User: The target is a lipocalin-like domain-containing protein from Pseudoxanthomonas, possibly just one domain of it. Where does this 83-residue minibinder sit on it?

Target: MPSSGSHHGAPLERRIGEFEVVTSYLVDVPNKCMRGVLMVYGPDGALLRTIPATGPSMSKSDMEERMRRTVESIEHIAPDGTPTYR

Starting binder: MSEREKRKKTIREILDQMAEIAGVYSEEVERLKEQITDNILLFIETGDEAYKREAHRLFQKFFKKLGLNGNVNIDQIAAYAKQ

In silico complex, binder last:
């Protein structure tokens, strides 16, 4: 089975303090596409924020790279789920 | 073009664009697009929640086949197609 494609598209997960950040896609219905987003979960597992991370005209590989860079650049997450970036 | 055909086209464009962005092309993906479209159309035409639930189930399968972790609001797609 080809393994090279299975490493792309997998969600990136990062624990930052008591928060969990997970990359995901949401369907952007008016633009007839999808967007990469960051889902920020609090310490109780509740979804606190869904943060747009990509534009609507991006390729999958560009969206994946943008989401990865955004997740990796998070320095701190406020109690309401709002991230600050390096 | 009939109203049904316009709605069908709108729904299909969303699904086609998703598959294109993901770069995944297969007969199963094409089958899922058609099944999702048919169930959303039936949901629009009848209001029967069973079609919405099936469309959602198939859409989750579609995300998996595309290799994506994602979510969808079937009501949003239906409302958009009805415009």
């Amino acid at each position: 089975m080809p393994s090279s494609g299975s490493h792309h598209g997998a969600p990136l997960e990062r624990r930052i303090g008591e928060f969990e950040v997970v990359t995901s896609y949401l369907v952007d219905v008016p633009n007839k596409c999808m967007r990469g987003v960051l889902m920020v979960y609090g310490p109780d597992g509740a979804l606190l924020r869904t943060i747009p991370a990509t534009g609507p005209s991006m390729s999958k590989s560009d969206m994946e790279e943008r989401m990865r860079r955004t997740v990796e650049s998070i320095e701190h997450i406020a109690p309401d789920g709002t991230p600050t970036y390096r | 073009m009939s109203e049904r055909e316009k709605r069908k086209k709108t729904i299909r464009e969303i699904l086609d664009q998703m598959a294109e962005i993901a770069g995944v092309y297969s007969e199963e993906v094409e089958r899922l697009k058609e099944q999702i479209t048919d169930n959303i159309l039936l949901f629009i035409e009848t209001g029967d929640e069973a079609y919405k639930r099936e469309a959602h189930r198939l859409f989750q399968k579609f995300f998996k086949k595309l290799g994506l972790n994602g979510n969808v609001n079937i009501d949003q797609i239906a409302a958009y197609a009805k415009q």

Advisor: It lies along the target strand running through S24, Y25 and V27, pairing a short strand of its own with the backbone of Y25. Its helices and loops cover the target's hydrophobic V27, V29, P30 and M34, along with lysines K32 and K60. All structures and binding changes here are computed, reflecting a model's assessment of each interface rather than measurements.

User: Binder G70, in the short strand, grazes target S24 and Y25. How would the affinity of a mutant differing only by G70T compare?

Advisor: Predicted affinity is lower, so the starting binder remains the parent sequence. The model cannot place the mutant reliably. This spot may need glycine's small size or backbone freedom.

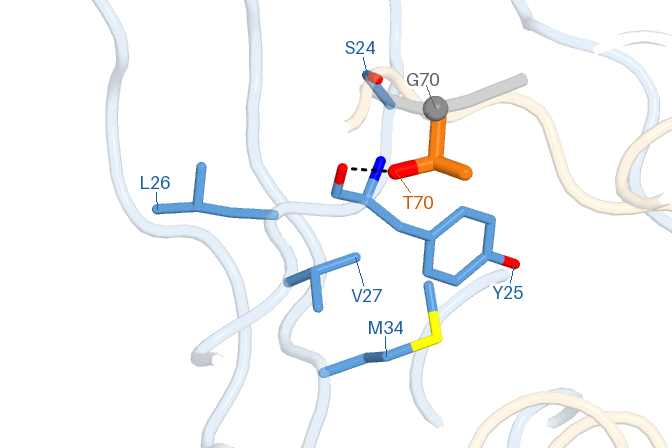
G70T, with the old side chain gray, the new one orange, and target S24, Y25, L26, V27 and M34 blue. The close-ups each come from a single predicted structure, whose polar contacts are dashed; the text goes by what most predictions agree on, which may be fewer bonds.

User: Binder V72, in a loop, rests against target V27. Is binding enhanced by V72L?

Advisor: No, it is predicted to be diminished, and valine stays. No dependable bound arrangement emerges, though leucine's extra length might crowd the neighboring strand pairing.

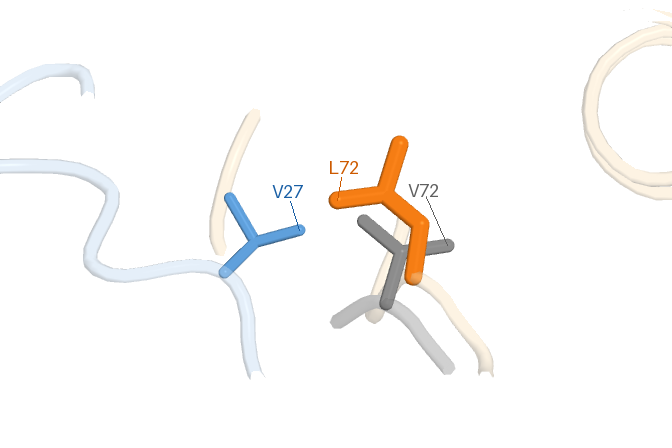
V72L beside target V27.

User: Binder L68, also in a loop, contacts target Y25, M34 and K60. Is binding lower or higher after L68I?

Advisor: Higher in the prediction, and L68I enters the parent sequence. Isoleucine keeps the same partners, while the backbones of binder L66 and G67 gain hydrogen bonds to target K60, and binder N71 gains one to target S24. Binder F59 loses contact with target V27. Branching nearer the backbone may settle the loop into a better shape.

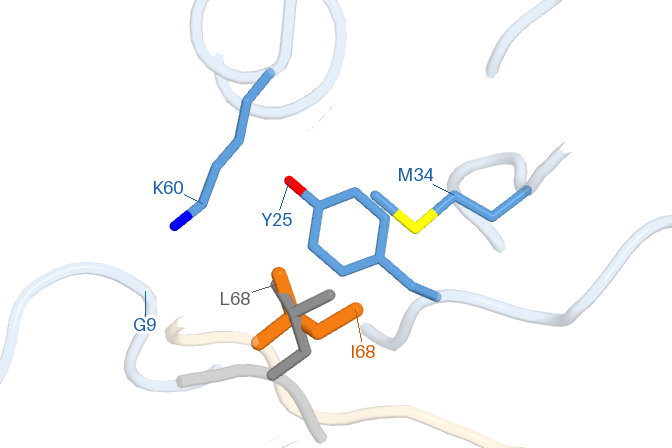
L68I among target G9, Y25, M34 and K60.

User: Binder M18, in the first helix, lies against target V27 and M34. What would you expect M18N to do to binding?

Advisor: Probably weaken it, so methionine stays. Asparagine touches target M34 but no longer V27, and new contacts elsewhere do not compensate. A short polar side chain seems a poor cover for this hydrophobic patch.

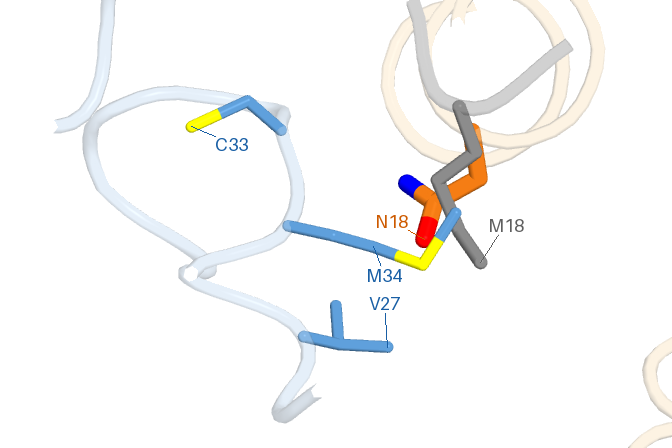
M18N near target V27, C33 and M34.

User: Binder Q76, in the fourth helix, touches target V29. Imagine the parent sequence with only Q76V changed. How does affinity compare?

Advisor: It is predicted to be much lower, and the substitution is dropped. With no reliable placement, contacts cannot explain why. Valine branches at its beta carbon, which may disturb this helix or its packing.

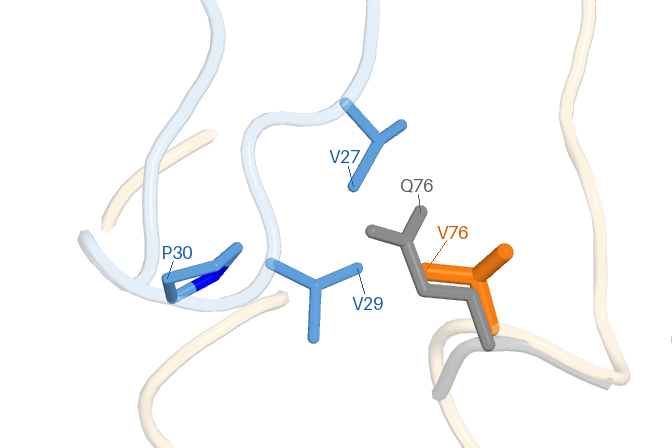
Q76V laid onto the parent's pose, with target V27, V29 and P30.

User: Binder L66, in the third helix, hydrogen bonds through its backbone to target K60. Binder N71, in the strand, bonds to target S24 and pairs with the backbones of Y25 and V27. Do L66V and N71F together enhance binding?

Advisor: No, modelled binding is greatly diminished, and neither is kept. The mutant finds no convincing position on the target. Valine could strain the helix, or the ring could be too bulky, but the pair does not separate these possibilities.

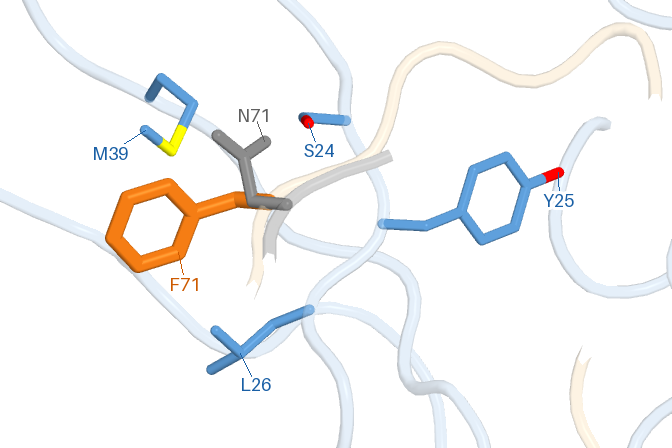
N71F with target S24, Y25, L26 and M39.

User: Is binding lower or higher after N71I alone, replacing that asparagine bonded to target S24, Y25 and V27?

Advisor: Much higher, by prediction, and N71I joins L68I in the parent sequence. Isoleucine preserves the backbone pairing and nestles against target S24, L26 and M39. It likely helps both by favoring strand geometry and by covering nonpolar surface.

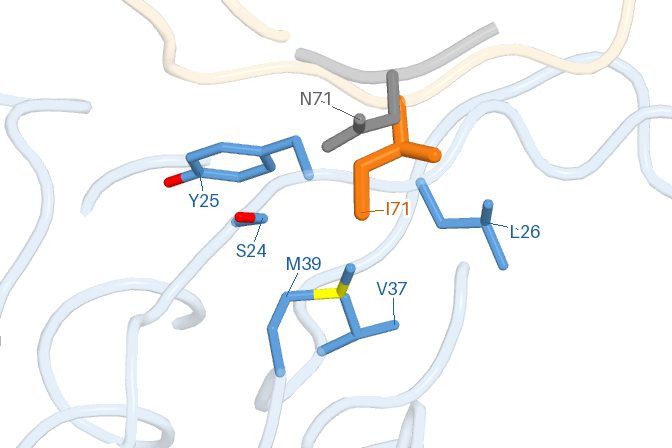
N71I with target S24, Y25, L26, V37 and M39.

User: Binder A22, in the first helix, only just reaches target M34 and K60. What should A22I do to binding?

Advisor: It is expected to weaken it sharply, so alanine stays. Isoleucine does contact both residues, but binder I21 loses its hold on them. The added bulk apparently displaces a useful neighbor.

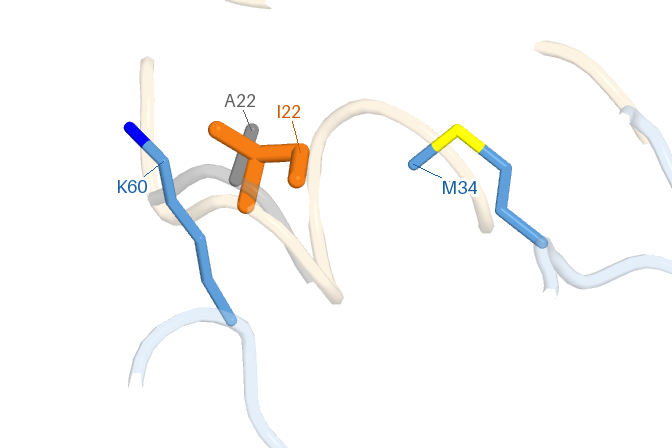
A22I beside target M34 and K60.

User: Imagine combining A22S, at that same light contact, with L66I, where the binder backbone bonds to target K60. How does affinity compare?

Advisor: Computed affinity is much lower, and the parent sequence stands. S22 only brushes target K60, I66 has no lasting target contact, and binder I14 and F63 lose target K32 and V27, respectively. Both new residues suit helices less well than those they replace, so either could contribute.

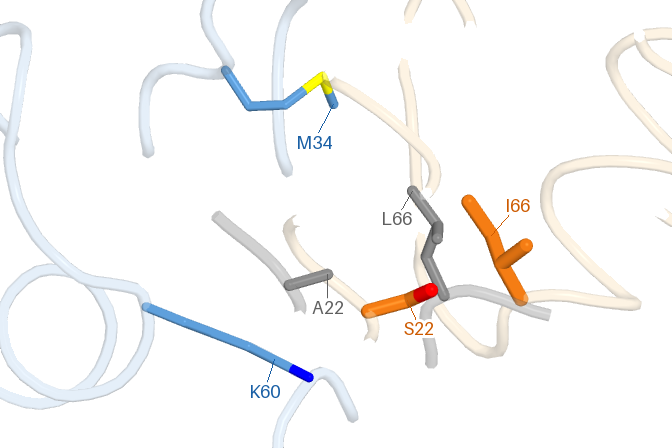
A22S and L66I with target M34 and K60.

User: Binder I71 sits against target S24, L26 and M39. Is binding enhanced by I71E?

Advisor: No, it is predicted to fall steeply, so isoleucine stays. Glutamate retains the backbone pairing and target M39 but gives up packing against S24 and L26. This suggests that hydrophobic coverage matters beyond the strand's hydrogen bonds.

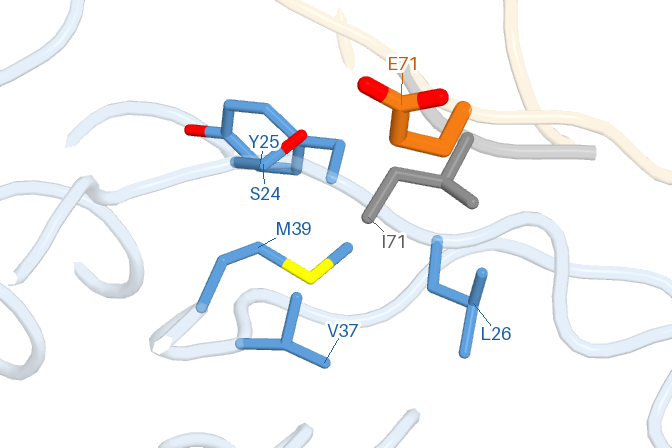
I71E with target S24, Y25, L26, V37 and M39.

User: Returning to binder Q76, against target V29, is binding lower or higher after Q76Y?

Advisor: Neither; it is essentially the same in the model, and glutamine stays. Tyrosine touches target P30 as well as V29. The position evidently has room for a ring, but an extra contact need not bring a gain.

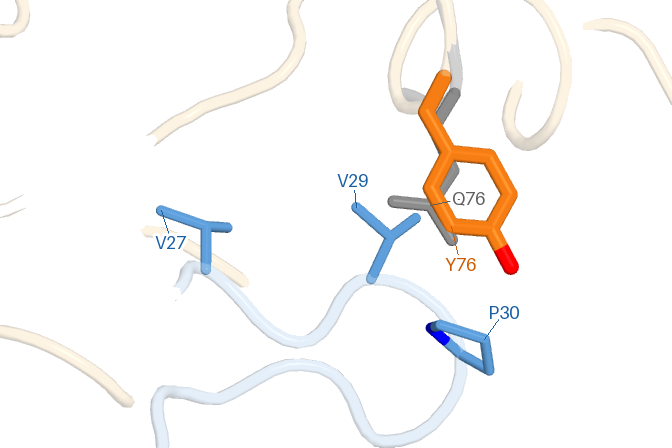
Q76Y near target V27, V29 and P30.

User: Binder Y80, in the fourth helix, covers target V29, P30 and K32, while binder L66 has its backbone bond to target K60. What would you expect from L66F with Y80E?

Advisor: Probably weaker binding, so neither is carried forward. F66 scarcely meets target K60. E80 keeps target V29, loses P30 and forms a salt bridge with K32, while binder E13 loses its own bridge to that lysine. The mutant may merely swap salt bridges while sacrificing ring packing, though either substitution could be responsible.

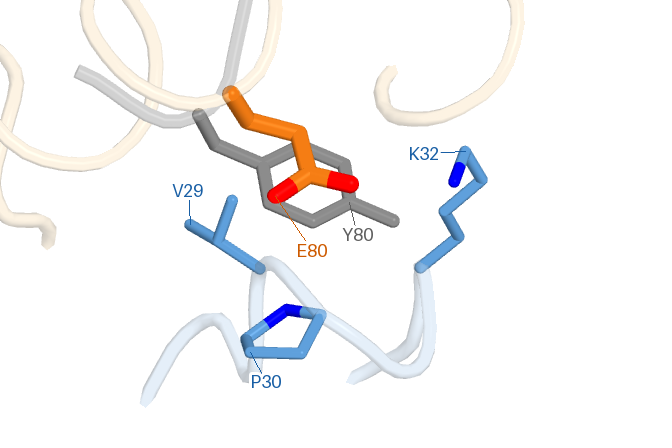
Y80E with target V29, P30 and K32.

User: Suppose the only change is M18V, where the binder's methionine meets target V27 and M34. How does affinity compare?

Advisor: Predicted affinity is lower, and methionine remains. Valine keeps both partners, although binder Q17 loses target C33. The contacts explain little; perhaps a long, flexible side chain fills the space better.

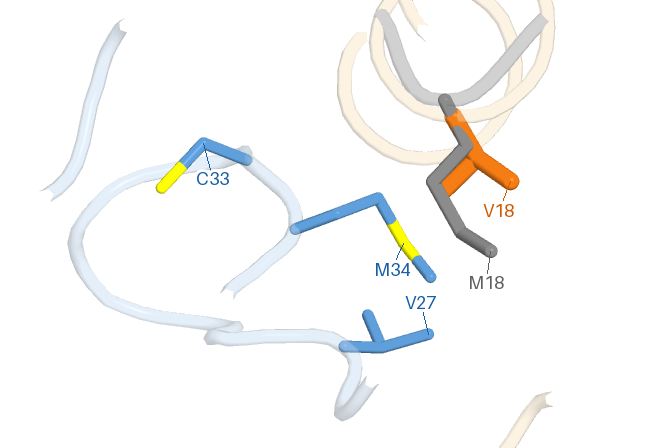
M18V near target V27, C33 and M34.

User: Binder G70 now makes only glancing contact with target Y25. Does G70V enhance binding?

Advisor: No, computed binding is greatly diminished, and glycine stays. As with threonine, no trustworthy complex emerges, consistent with a branched side chain obstructing the close approach of the strands.

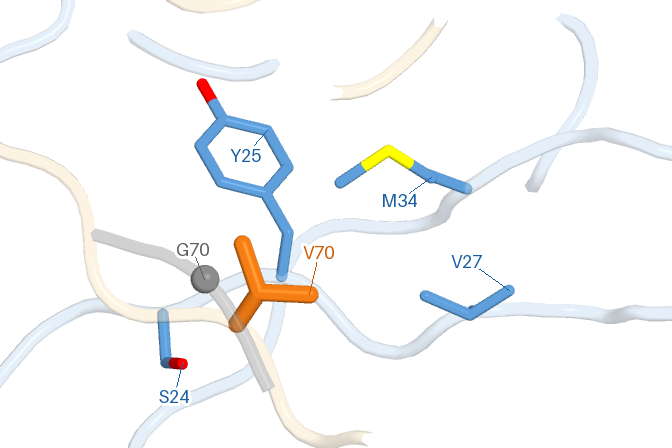
G70V with target S24, Y25, V27 and M34.

User: With binder M18 against target V27 and M34, and binder L66 bonded to target K60, is binding lower or higher after M18I plus L66V?

Advisor: Much lower in the prediction, so both are dropped. I18 retains methionine's partners, but V66 has no stable target contact, and binder Q17 loses target C33. Beta branching may be unwelcome in either helix; the individual effects are unresolved.

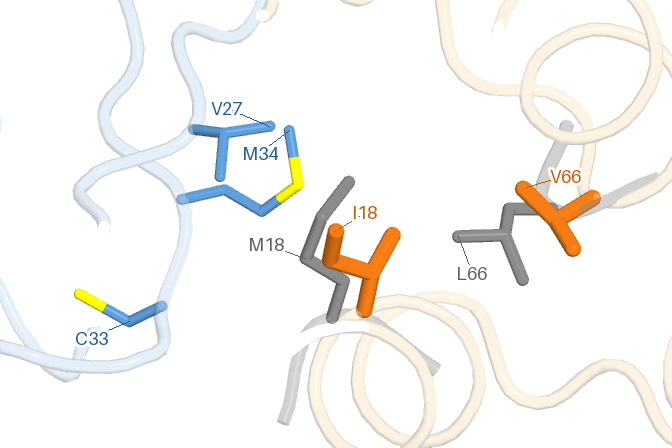
M18I and L66V with target V27, C33 and M34.

User: Binder Q17, in the first helix, touches target K32 and C33, and binder Y80 covers target V29, P30 and K32. What might Q17R with Y80F do to binding?

Advisor: They are expected to strengthen it, and both enter the parent sequence. Each keeps the same partners, so contacts do not explain the gain. Arginine's long chain or phenylalanine's less polar ring might pack better, but neither can be credited alone.

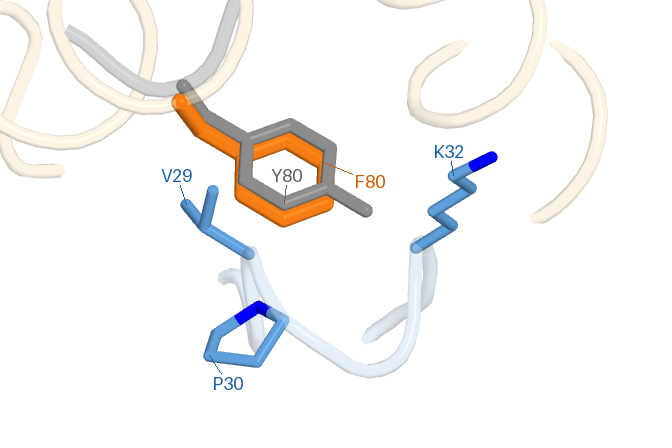
Y80F with target V29, P30 and K32.

User: Binder I68 lies among target Y25, M34 and K60. How would an I68S mutant's affinity compare?

Advisor: It is modelled as lower, so isoleucine stays. Of those partners, serine keeps only Y25, and binder I71 loses target S24. Serine is probably too small and polar to fill this hollow.

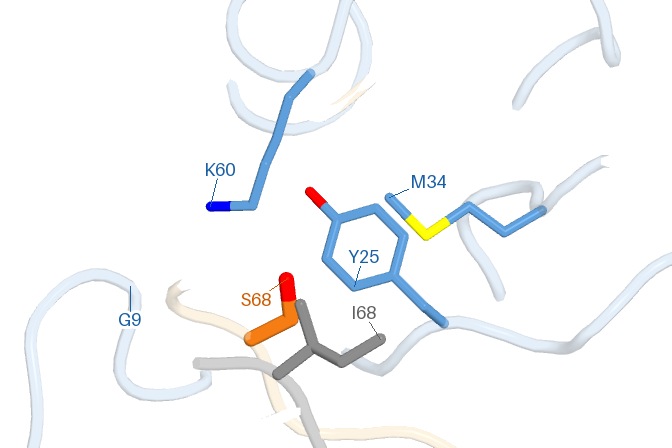
I68S among target G9, Y25, M34 and K60.

User: Is binding enhanced by I68D, replacing the same isoleucine against target Y25, M34 and K60?

Advisor: No, predicted binding is greatly diminished, and the parent sequence is unchanged. Aspartate touches target Y25 and forms a salt bridge with K60, but loses M34 and approaches the negatively charged E64. Binder I21 also loses target K60. Repulsion and lost packing plausibly outweigh the bridge.

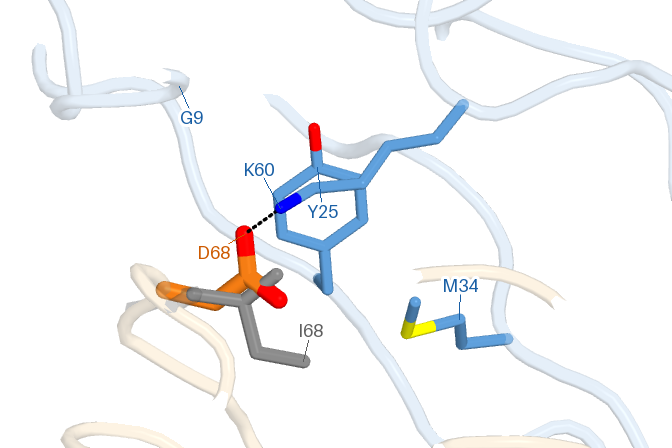
I68D among target G9, Y25, M34 and K60.

User: Which design ranks best overall?

Advisor: The one carrying Q17R, L68I, N71I and Y80F. Its predicted binding is far better than the starting binder's, and its interface is modelled with confidence.

Its sequence: MSEREKRKKTIREILDRMAEIAGVYSEEVERLKEQITDNILLFIETGDEAYKREAHRLFQKFFKKLGINGIVNIDQIAAFAKQ

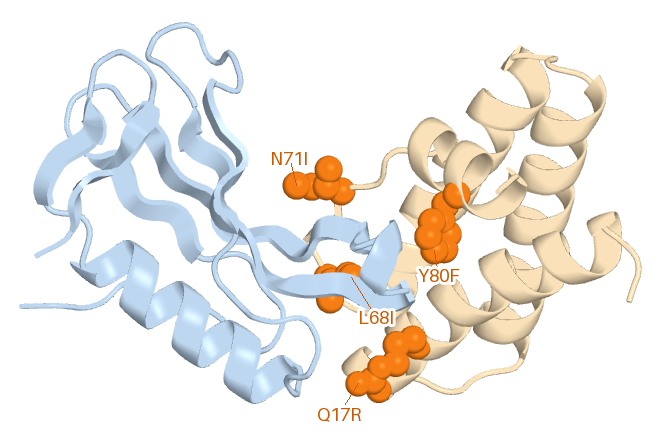
The final complex, with the target pale blue, the binder pale orange, and side chains differing from the start as orange spheres.

User: What does this target want from a binder?

Advisor: The predictions favor backbone pairing surrounded by well-fitted hydrophobic side chains. Binder N69 and I71 pair with the target strand at Y25 and V27. Isoleucine is the preferred residue tried at binder 71, covering target S24, L26 and M39, and at binder 68, against target Y25, M34 and K60.

Around that core, they favor methionine at binder 18 over target V27 and M34, with binder I21 undisturbed beside it. Binder R17 and F80 are favored as a pair, both touching target K32, which also forms a salt bridge with binder E13. Binder 76 accepts glutamine or tyrosine against target V29.

They also favor keeping the binder's compact G70, A22 and V72, and leaving L66 alone, although it changes only alongside other substitutions. They disfavor small polar or acidic replacements at the hydrophobic anchors, beta-branched residues at binder helix positions 18, 22 and 76, and new salt bridges that come at the cost of packing.